# Mutations in a minibinder against a DUF4873 protein

The target is a DUF4873 domain-containing protein from Mycobacteriaceae.

Target sequence: MNPVYDGPATIRVNDAVHGARVRLTGHLDPIDGRYHWRGMVFDCHIDATLRLPQQVSVSIGDRTSNGQLTETTPWGTHGVSGVGVPPYAVD

Starting binder sequence: SEVERVLKILRGEGKFGWRMDMLKMNMGDEELVESIFREMARIFLKNKSEDKAAKEVKKVLKKKGISPAVSRYFVRLFREIFDFLRRLLN

Modelled complex:
């Protein structure tokens, strides 16, 4: 599955702001009528002791969306997801 | 085949399709990742017990030379897949 967005992003975790690269995709869920987005966070030094899921905000350019970190992979990357308007342009 | 049908469902489901792509990228071996998902589909189809199925997945991953850390990730993913498929196909 190809990402809708692949590029730089800013992740806010509590009061800490982190630069990152993200690969995100999404879909309009026919059951709840809302847009669901998800993907991976790369190149991000997030505190390894954080309890998951962790509420975050994801910013791309001037767009910011609320979401959550849902997992940490064996490669040190993180899963992220959200519901509602995504932080990327849907064209 | 039923295995191919299960794989098609997983590829089309957003929360699993992106993980397949992520795993292919991180592991650098698309064929290996495809083979693991194929084995997970086969194991799901042959087992009613999630715990027994997860043990079989562990054995397959060990046979394929997958590290313990990556194996734990795949087993956790498999349990999510198992629950999803049970709800969808029941």

Every structure and every verdict on binding here comes from a computed prediction, not a measurement.

1. What does Gly14Met/Asp21Val/Tyr73Asn do to the starting binder, in which Gly14 grazes target Arg38, Asp21 hydrogen-bonds to the backbone of target Met1, and Tyr73 hydrogen-bonds to target Glu71 while lying against Thr73 and Pro74? Predicted binding is greatly reduced, so the starting design remains the current lead. The variant cannot be placed reliably on the target. Losing an aromatic ring and the original hydrogen-bonding groups may be responsible, but the mutations cannot be judged separately.

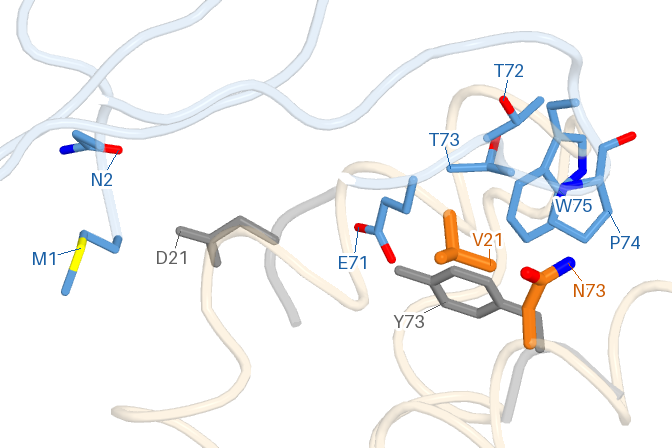
Tyr73Asn and Asp21Val laid onto the earlier pose near target Met1, Glu71 and Pro74, with old side chains gray, new ones orange and target residues blue. The close-ups each come from a single predicted structure, whose polar contacts are dashed; the discussion ignores those that don't recur across predictions.

2. In the binder's second helix, Trp18 rests on target Arg38, Gly39 and Met40, so what follows from shrinking it with Trp18Ile? The modelled interface improves greatly, and this variant becomes the current lead. Ile18 leaves target Arg38, keeps Gly39 and Met40, and reaches Met1, Leu24 and Thr25. Binder Met22 also gains target Phe42, Thr73 and Trp75. A compact, branched side chain probably lets the helix settle better against the target's strands.

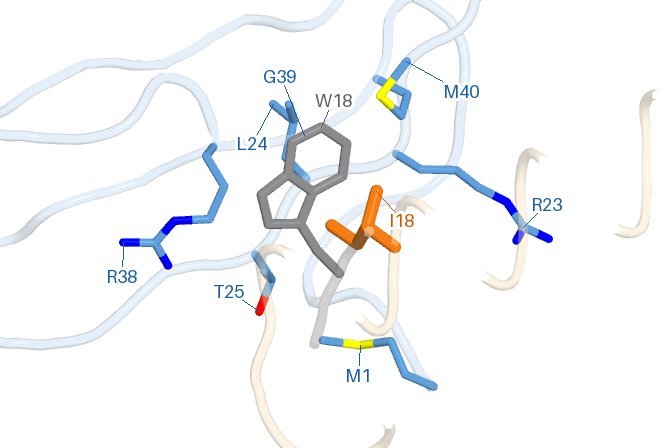
Trp18Ile among target Met1, Leu24, Thr25, Arg38, Gly39 and Met40.

3. How does Tyr73Phe fare, removing the hydroxyl from a ring in the binder's fifth helix that meets target Glu71, Thr73 and Pro74? The variant is expected to be a much weaker binder. Phe73 still touches target Glu71 and Pro74, but the hydrogen bond and the Thr73 contact disappear. In this design, the hydroxyl may help seat the ring beside the acidic side chain.

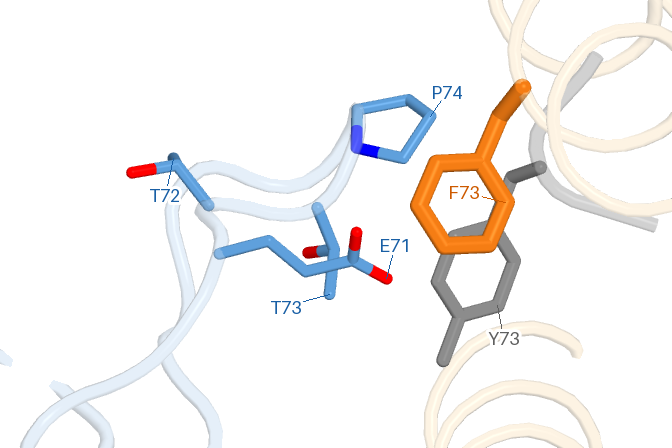
Tyr73Phe beside target Glu71, Thr73 and Pro74.

4. What comes of Arg11Tyr/Ile18Arg/Val70Tyr, given that Arg11 brushes target Met1, Ile18 sits on the strands around target Leu24 and Met40, and Val70 leans on target Pro74 and Trp75? The modelled interface deteriorates severely, and no dependable bound arrangement emerges. Burying a charge at binder position 18 or crowding the target loop from position 70 could each be costly, though neither is tested alone.

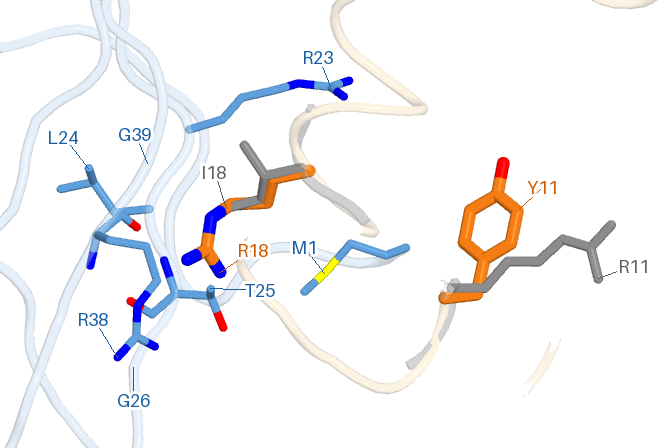
Ile18Arg and Arg11Tyr laid onto the earlier pose near target Met1, Arg23, Thr25 and Arg38.

5. How does a larger ring, through Tyr73Trp, compare with the tyrosine against target Glu71, Thr73 and Pro74? Predicted binding is reduced. Trp73 hydrogen-bonds to target Glu71 and adds Trp75, but it no longer nestles against Glu71, and binder Ile18 loses target Leu24. A hydrogen bond alone therefore seems insufficient, and the shape of the ring probably matters too.

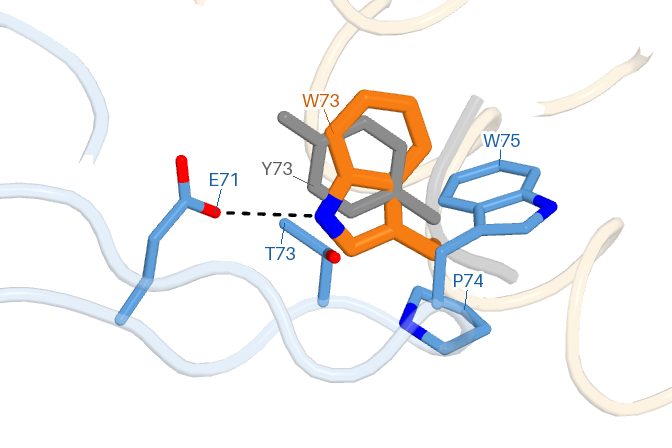
Tyr73Trp with target Glu71, Thr73, Pro74 and Trp75.

6. Binder Arg19 forms a salt bridge with target Glu71, so what is the effect of Arg19Ala? A far weaker binder is expected, with no trustworthy placement on the target. Alanine offers neither reach nor charge, which suggests that this part of the second helix benefits from a long, basic side chain near the target's glutamate.

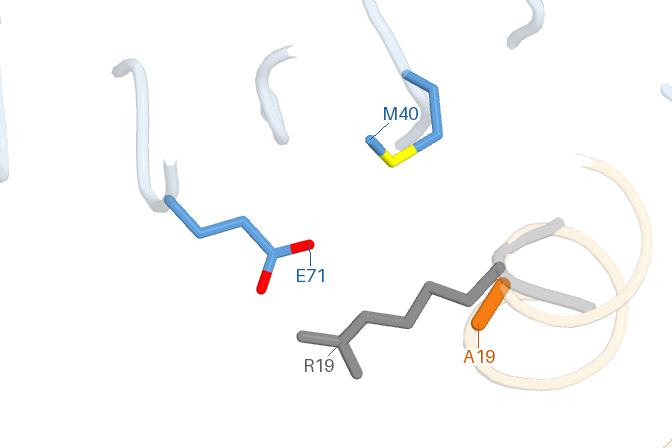
Arg19Ala laid onto the earlier pose beside target Met40 and Glu71.

7. What happens when Lys15Tyr replaces a binder lysine lying against target Arg38? Predicted binding is improved, and the mutation joins Trp18Ile in the current lead. Tyr15 covers target Arg38 and Gly39. Binder Ile18 trades target Gly39 for Arg23, binder Arg19 gains target Met40, and binder Asp21 loses its hydrogen bond to target Met1. The likely benefit is that a flat, neutral ring can lie along arginine without the repulsion of another positive charge.

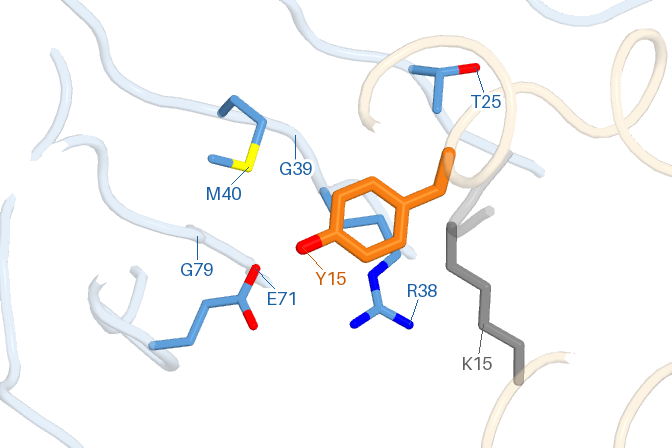
Lys15Tyr near target Arg38, Gly39 and Met40.

8. With binder Gly14 only skimming target Thr25, what does adding a side chain through Gly14Gln do? The modelled interface deteriorates. Gln14 reaches target Val4 and Thr25, but binder Ile18 loses target Leu24, and binder Tyr73 parts from target Glu71, hydrogen bond included. The added bulk may nudge the binder out of position, so that a local gain costs contacts elsewhere.

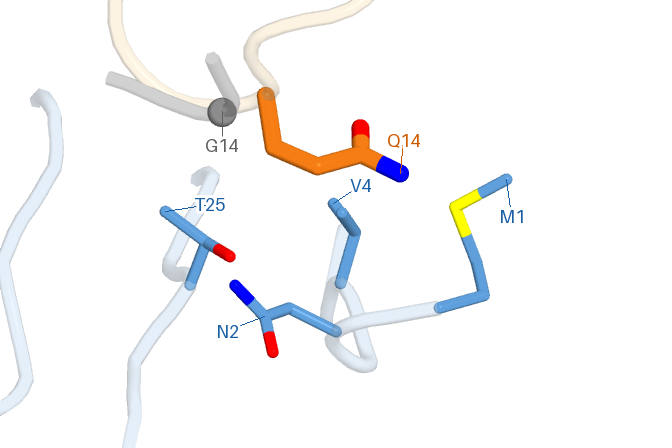
Gly14Gln beside target Val4 and Thr25.

9. Binder Leu23 touches target Trp75, so how does Leu23Phe, which offers that tryptophan an aromatic neighbour, turn out? Predicted binding is sharply reduced. Phe23 touches the same tryptophan and no other contact changes, so the contacts do not explain the result. The larger, stiffer side chain may simply fit less well.

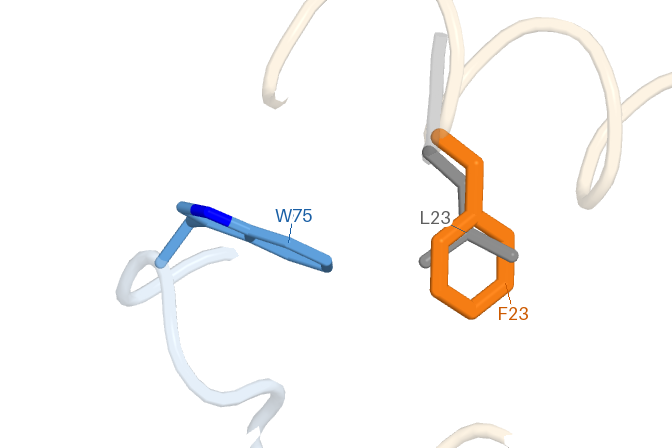
Leu23Phe next to target Trp75.

10. What about Met22Leu, a swap between similarly sized hydrophobic residues at a position contacting target Met40, Phe42, Thr73 and Trp75? This variant is expected to be a much weaker binder. Leu22 keeps target Met40 and Phe42 and gains Thr77, but gives up Thr73 and Trp75. Binder Asp21 loses a salt bridge to target Arg23, and binder Tyr73 loses target Glu71. Methionine's flexible, unbranched chain probably follows this surface in a way that leucine cannot.

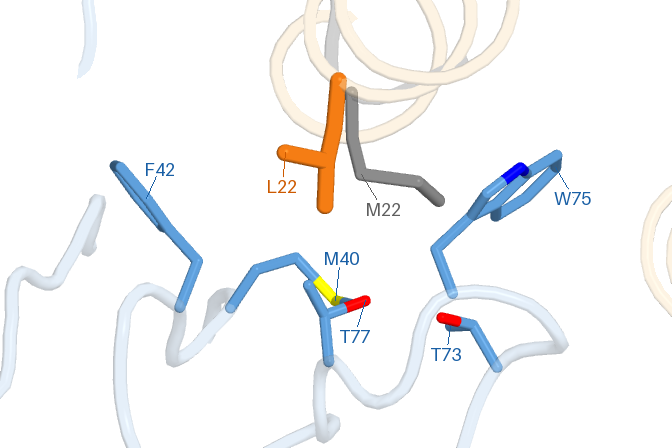
Met22Leu among target Met40, Phe42, Thr73, Trp75 and Thr77.

11. How does Gly14His do, putting a ring where the binder's glycine makes glancing contact with target Thr25? The modelled interface deteriorates greatly. His14 meets target Asn2 and Thr25 with no contacts lost elsewhere, leaving the cause unclear. Together with the glutamine result, this hints at limited room, or at a backbone shape near the start of the helix that suits glycine.

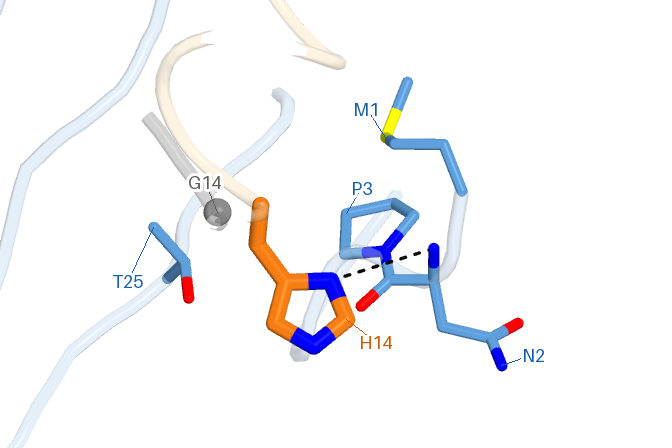
Gly14His near target Asn2 and Thr25.

12. What results from Ile18Gln/Arg19Leu/Asn26Ala, where Ile18 contacts target Arg23, Leu24 and Thr25, Arg19 lies on target Met40, and Asn26 meets target Trp75? Predicted binding is much reduced. Gln18 retains only target Arg23 and Leu19 scarcely reaches Met40, although Ala26 still touches Trp75. Binder Met22 loses target Met40 and Trp75, and a new salt bridge from binder Glu80 to target Arg38 does not compensate. Polarity at position 18 and lost charge at 19 are plausible causes, but neither is isolated.

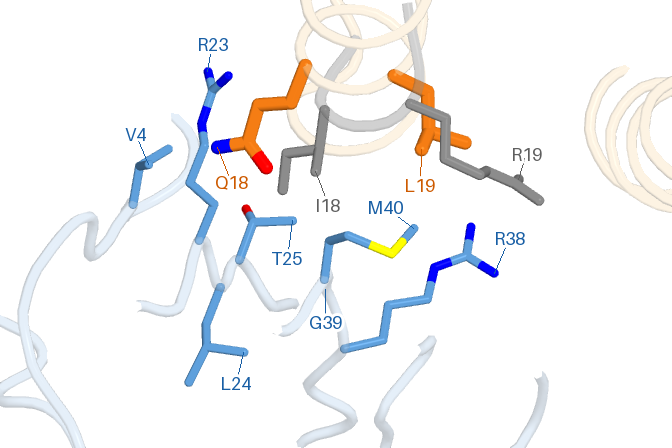
Ile18Gln and Arg19Leu with target Arg23, Leu24, Thr25 and Met40.

13. What does a short, acidic side chain do when Gly14Asp places it at the binder's faint contact with target Thr25? The expectation is a far weaker binder. Asp14 lies against target Thr25 and hydrogen-bonds to it, while binder Tyr73 loses its packing against target Glu71. Since amide, ring and acid all lower predicted binding here, having no side chain seems more valuable than any contact they add.

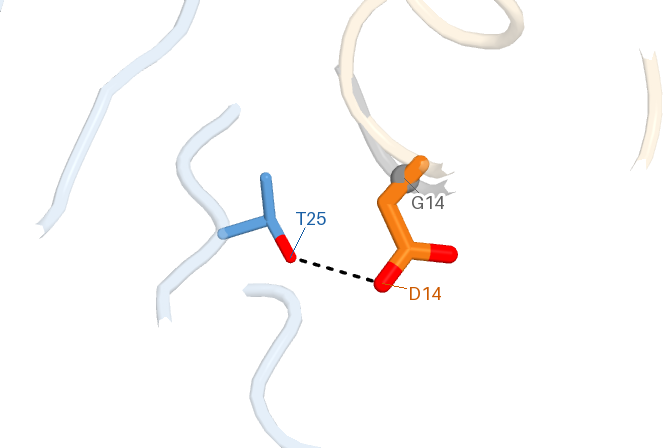
Gly14Asp beside target Thr25.

14. With Tyr15 now in the current lead, how does Tyr73Trp behave at the site formed by target Glu71, Thr73 and Pro74? The modelled interface deteriorates, this time by a wide margin. Trp73 again keeps the hydrogen bond while shifting its packing from target Glu71 to Trp75, and binder Met22 gains target Thr77. Seeing a loss in both backgrounds supports the inference that the bulkier ring fits less well.

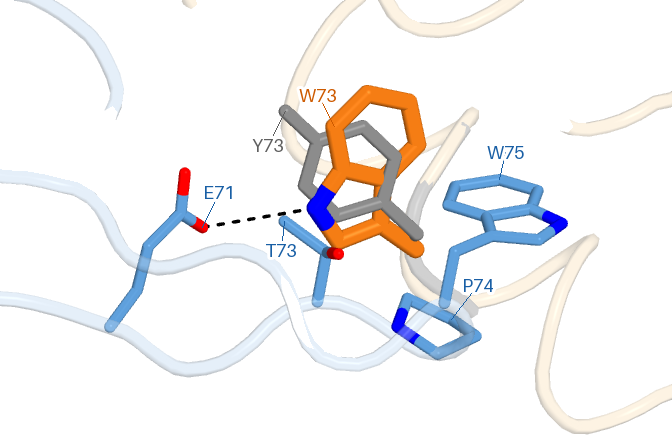
Tyr73Trp near target Glu71, Thr73, Pro74 and Trp75.

15. Where does Arg19Lys/Leu23Val/Met25Glu take the design, given that Arg19 touches target Met40, Leu23 touches target Trp75, and Met25 has no consistent partner? It is expected to be a stronger binder and becomes the current lead, keeping all three mutations. Lys19 retains target Met40 and forms a salt bridge with Glu71, Val23 stays on target Trp75, and Glu25 pairs with target Arg23. Binder Tyr73 exchanges target Glu71 for Trp75, so its hydrogen bond appears dispensable here, and binder Met22 exchanges target Met40 for Thr77. Better charge matching is a reasonable explanation, though no single mutation can take the credit.

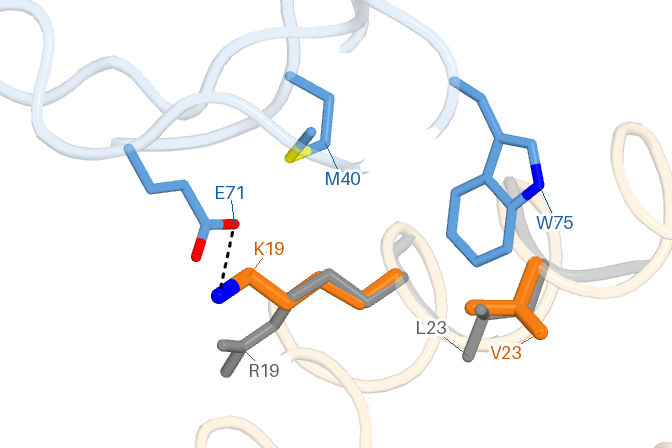
Arg19Lys and Leu23Val with target Met40, Glu71 and Trp75.

16. Binder Asn26 sits against target Trp75, so what does shortening it with Asn26Ser bring? Predicted binding is essentially unchanged, and the current lead keeps its asparagine. Ser26 maintains the tryptophan contact, and binder Met22 regains target Met40. Either small polar residue appears adequate at this position.

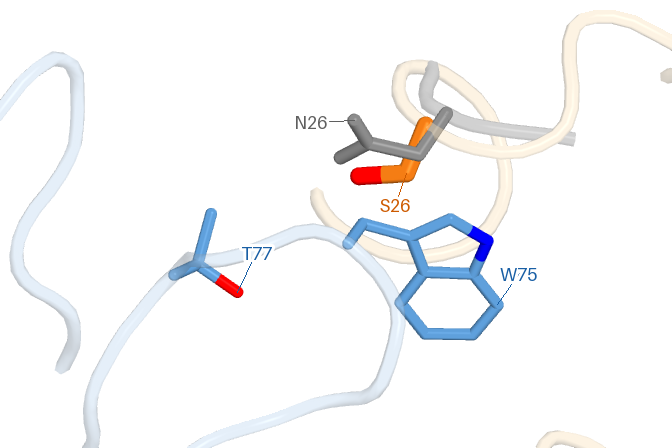
Asn26Ser beside target Trp75 and Thr77.

17. How does Tyr15Asn/Ile18Phe/Val70Leu compare, when Tyr15 covers target Arg38 and Gly39, Ile18 contacts target Pro3, Arg23, Leu24, Thr25 and Met40, and Val70 meets target Pro74 and Trp75? The modelled interface deteriorates steeply. Asn15 keeps only target Arg38, Phe18 gains target Met1 and Gly39 but loses Met40, and Leu70 keeps valine's partners. Removing the ring at position 15 and restoring bulk at 18 may undo earlier gains, although their shares cannot be separated.

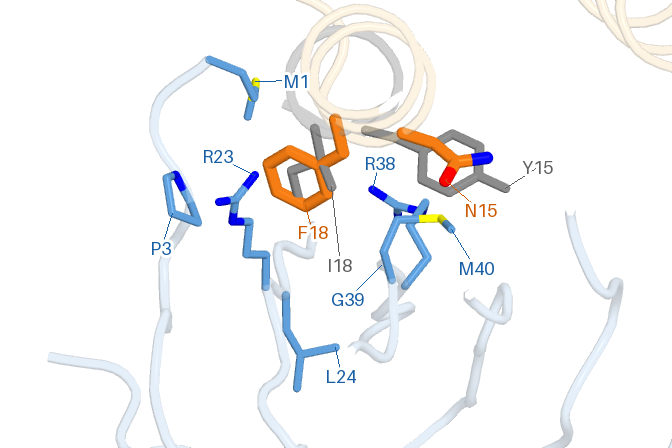
Ile18Phe and Tyr15Asn near target Met1, Pro3, Arg23, Arg38, Gly39 and Met40.

The best design overall is variant 15, which carries Lys15Tyr/Trp18Ile/Arg19Lys/Leu23Val/Met25Glu and is expected to be a much stronger binder than the starting design, with a confidently predicted interface.

Final binder sequence: SEVERVLKILRGEGYFGIKMDMVKENMGDEELVESIFREMARIFLKNKSEDKAAKEVKKVLKKKGISPAVSRYFVRLFREIFDFLRRLLN

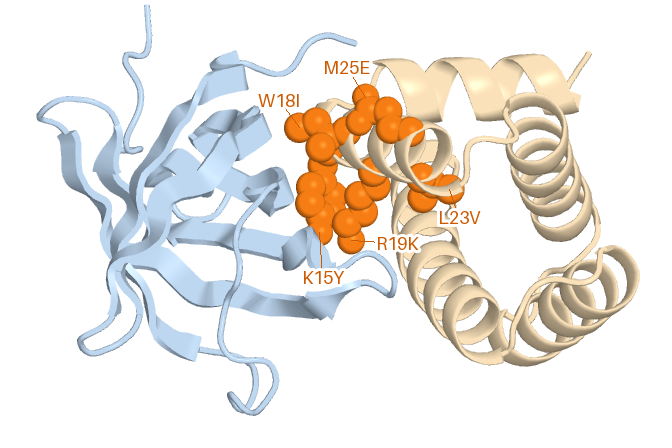
The whole final complex, with the target pale blue, the binder pale orange and side chains that differ from the start as orange spheres.

So what does this target want from a binder? The predictions favor a second helix fitted closely to the target's strands, with tyrosine at position 15 against target Arg38, compact isoleucine at 18 against target Leu24, Thr25 and Met40, and flexible methionine at 22 reaching target Phe42 and Trp75. They also favor complementary charges: a basic residue at 19, alongside binder Arg76, facing target Glu71, and possibly glutamate at 25 facing target Arg23, though that is tested only in combination. The target's Pro74 and Trp75 loop is held by binder Val23, Asn26, Met27, Val70 and Tyr73, with serine serving about as well at 26.

The predictions argue against replacing binder Gly14 with glutamine, histidine or aspartate, putting tryptophan at 18 or phenylalanine at 23, and trimming position 19 to alanine. They also disfavor exchanges that look conservative, namely leucine for Met22 and either phenylalanine or tryptophan for Tyr73. On this surface, a side chain of the fitting shape appears to matter more than one that merely reaches further.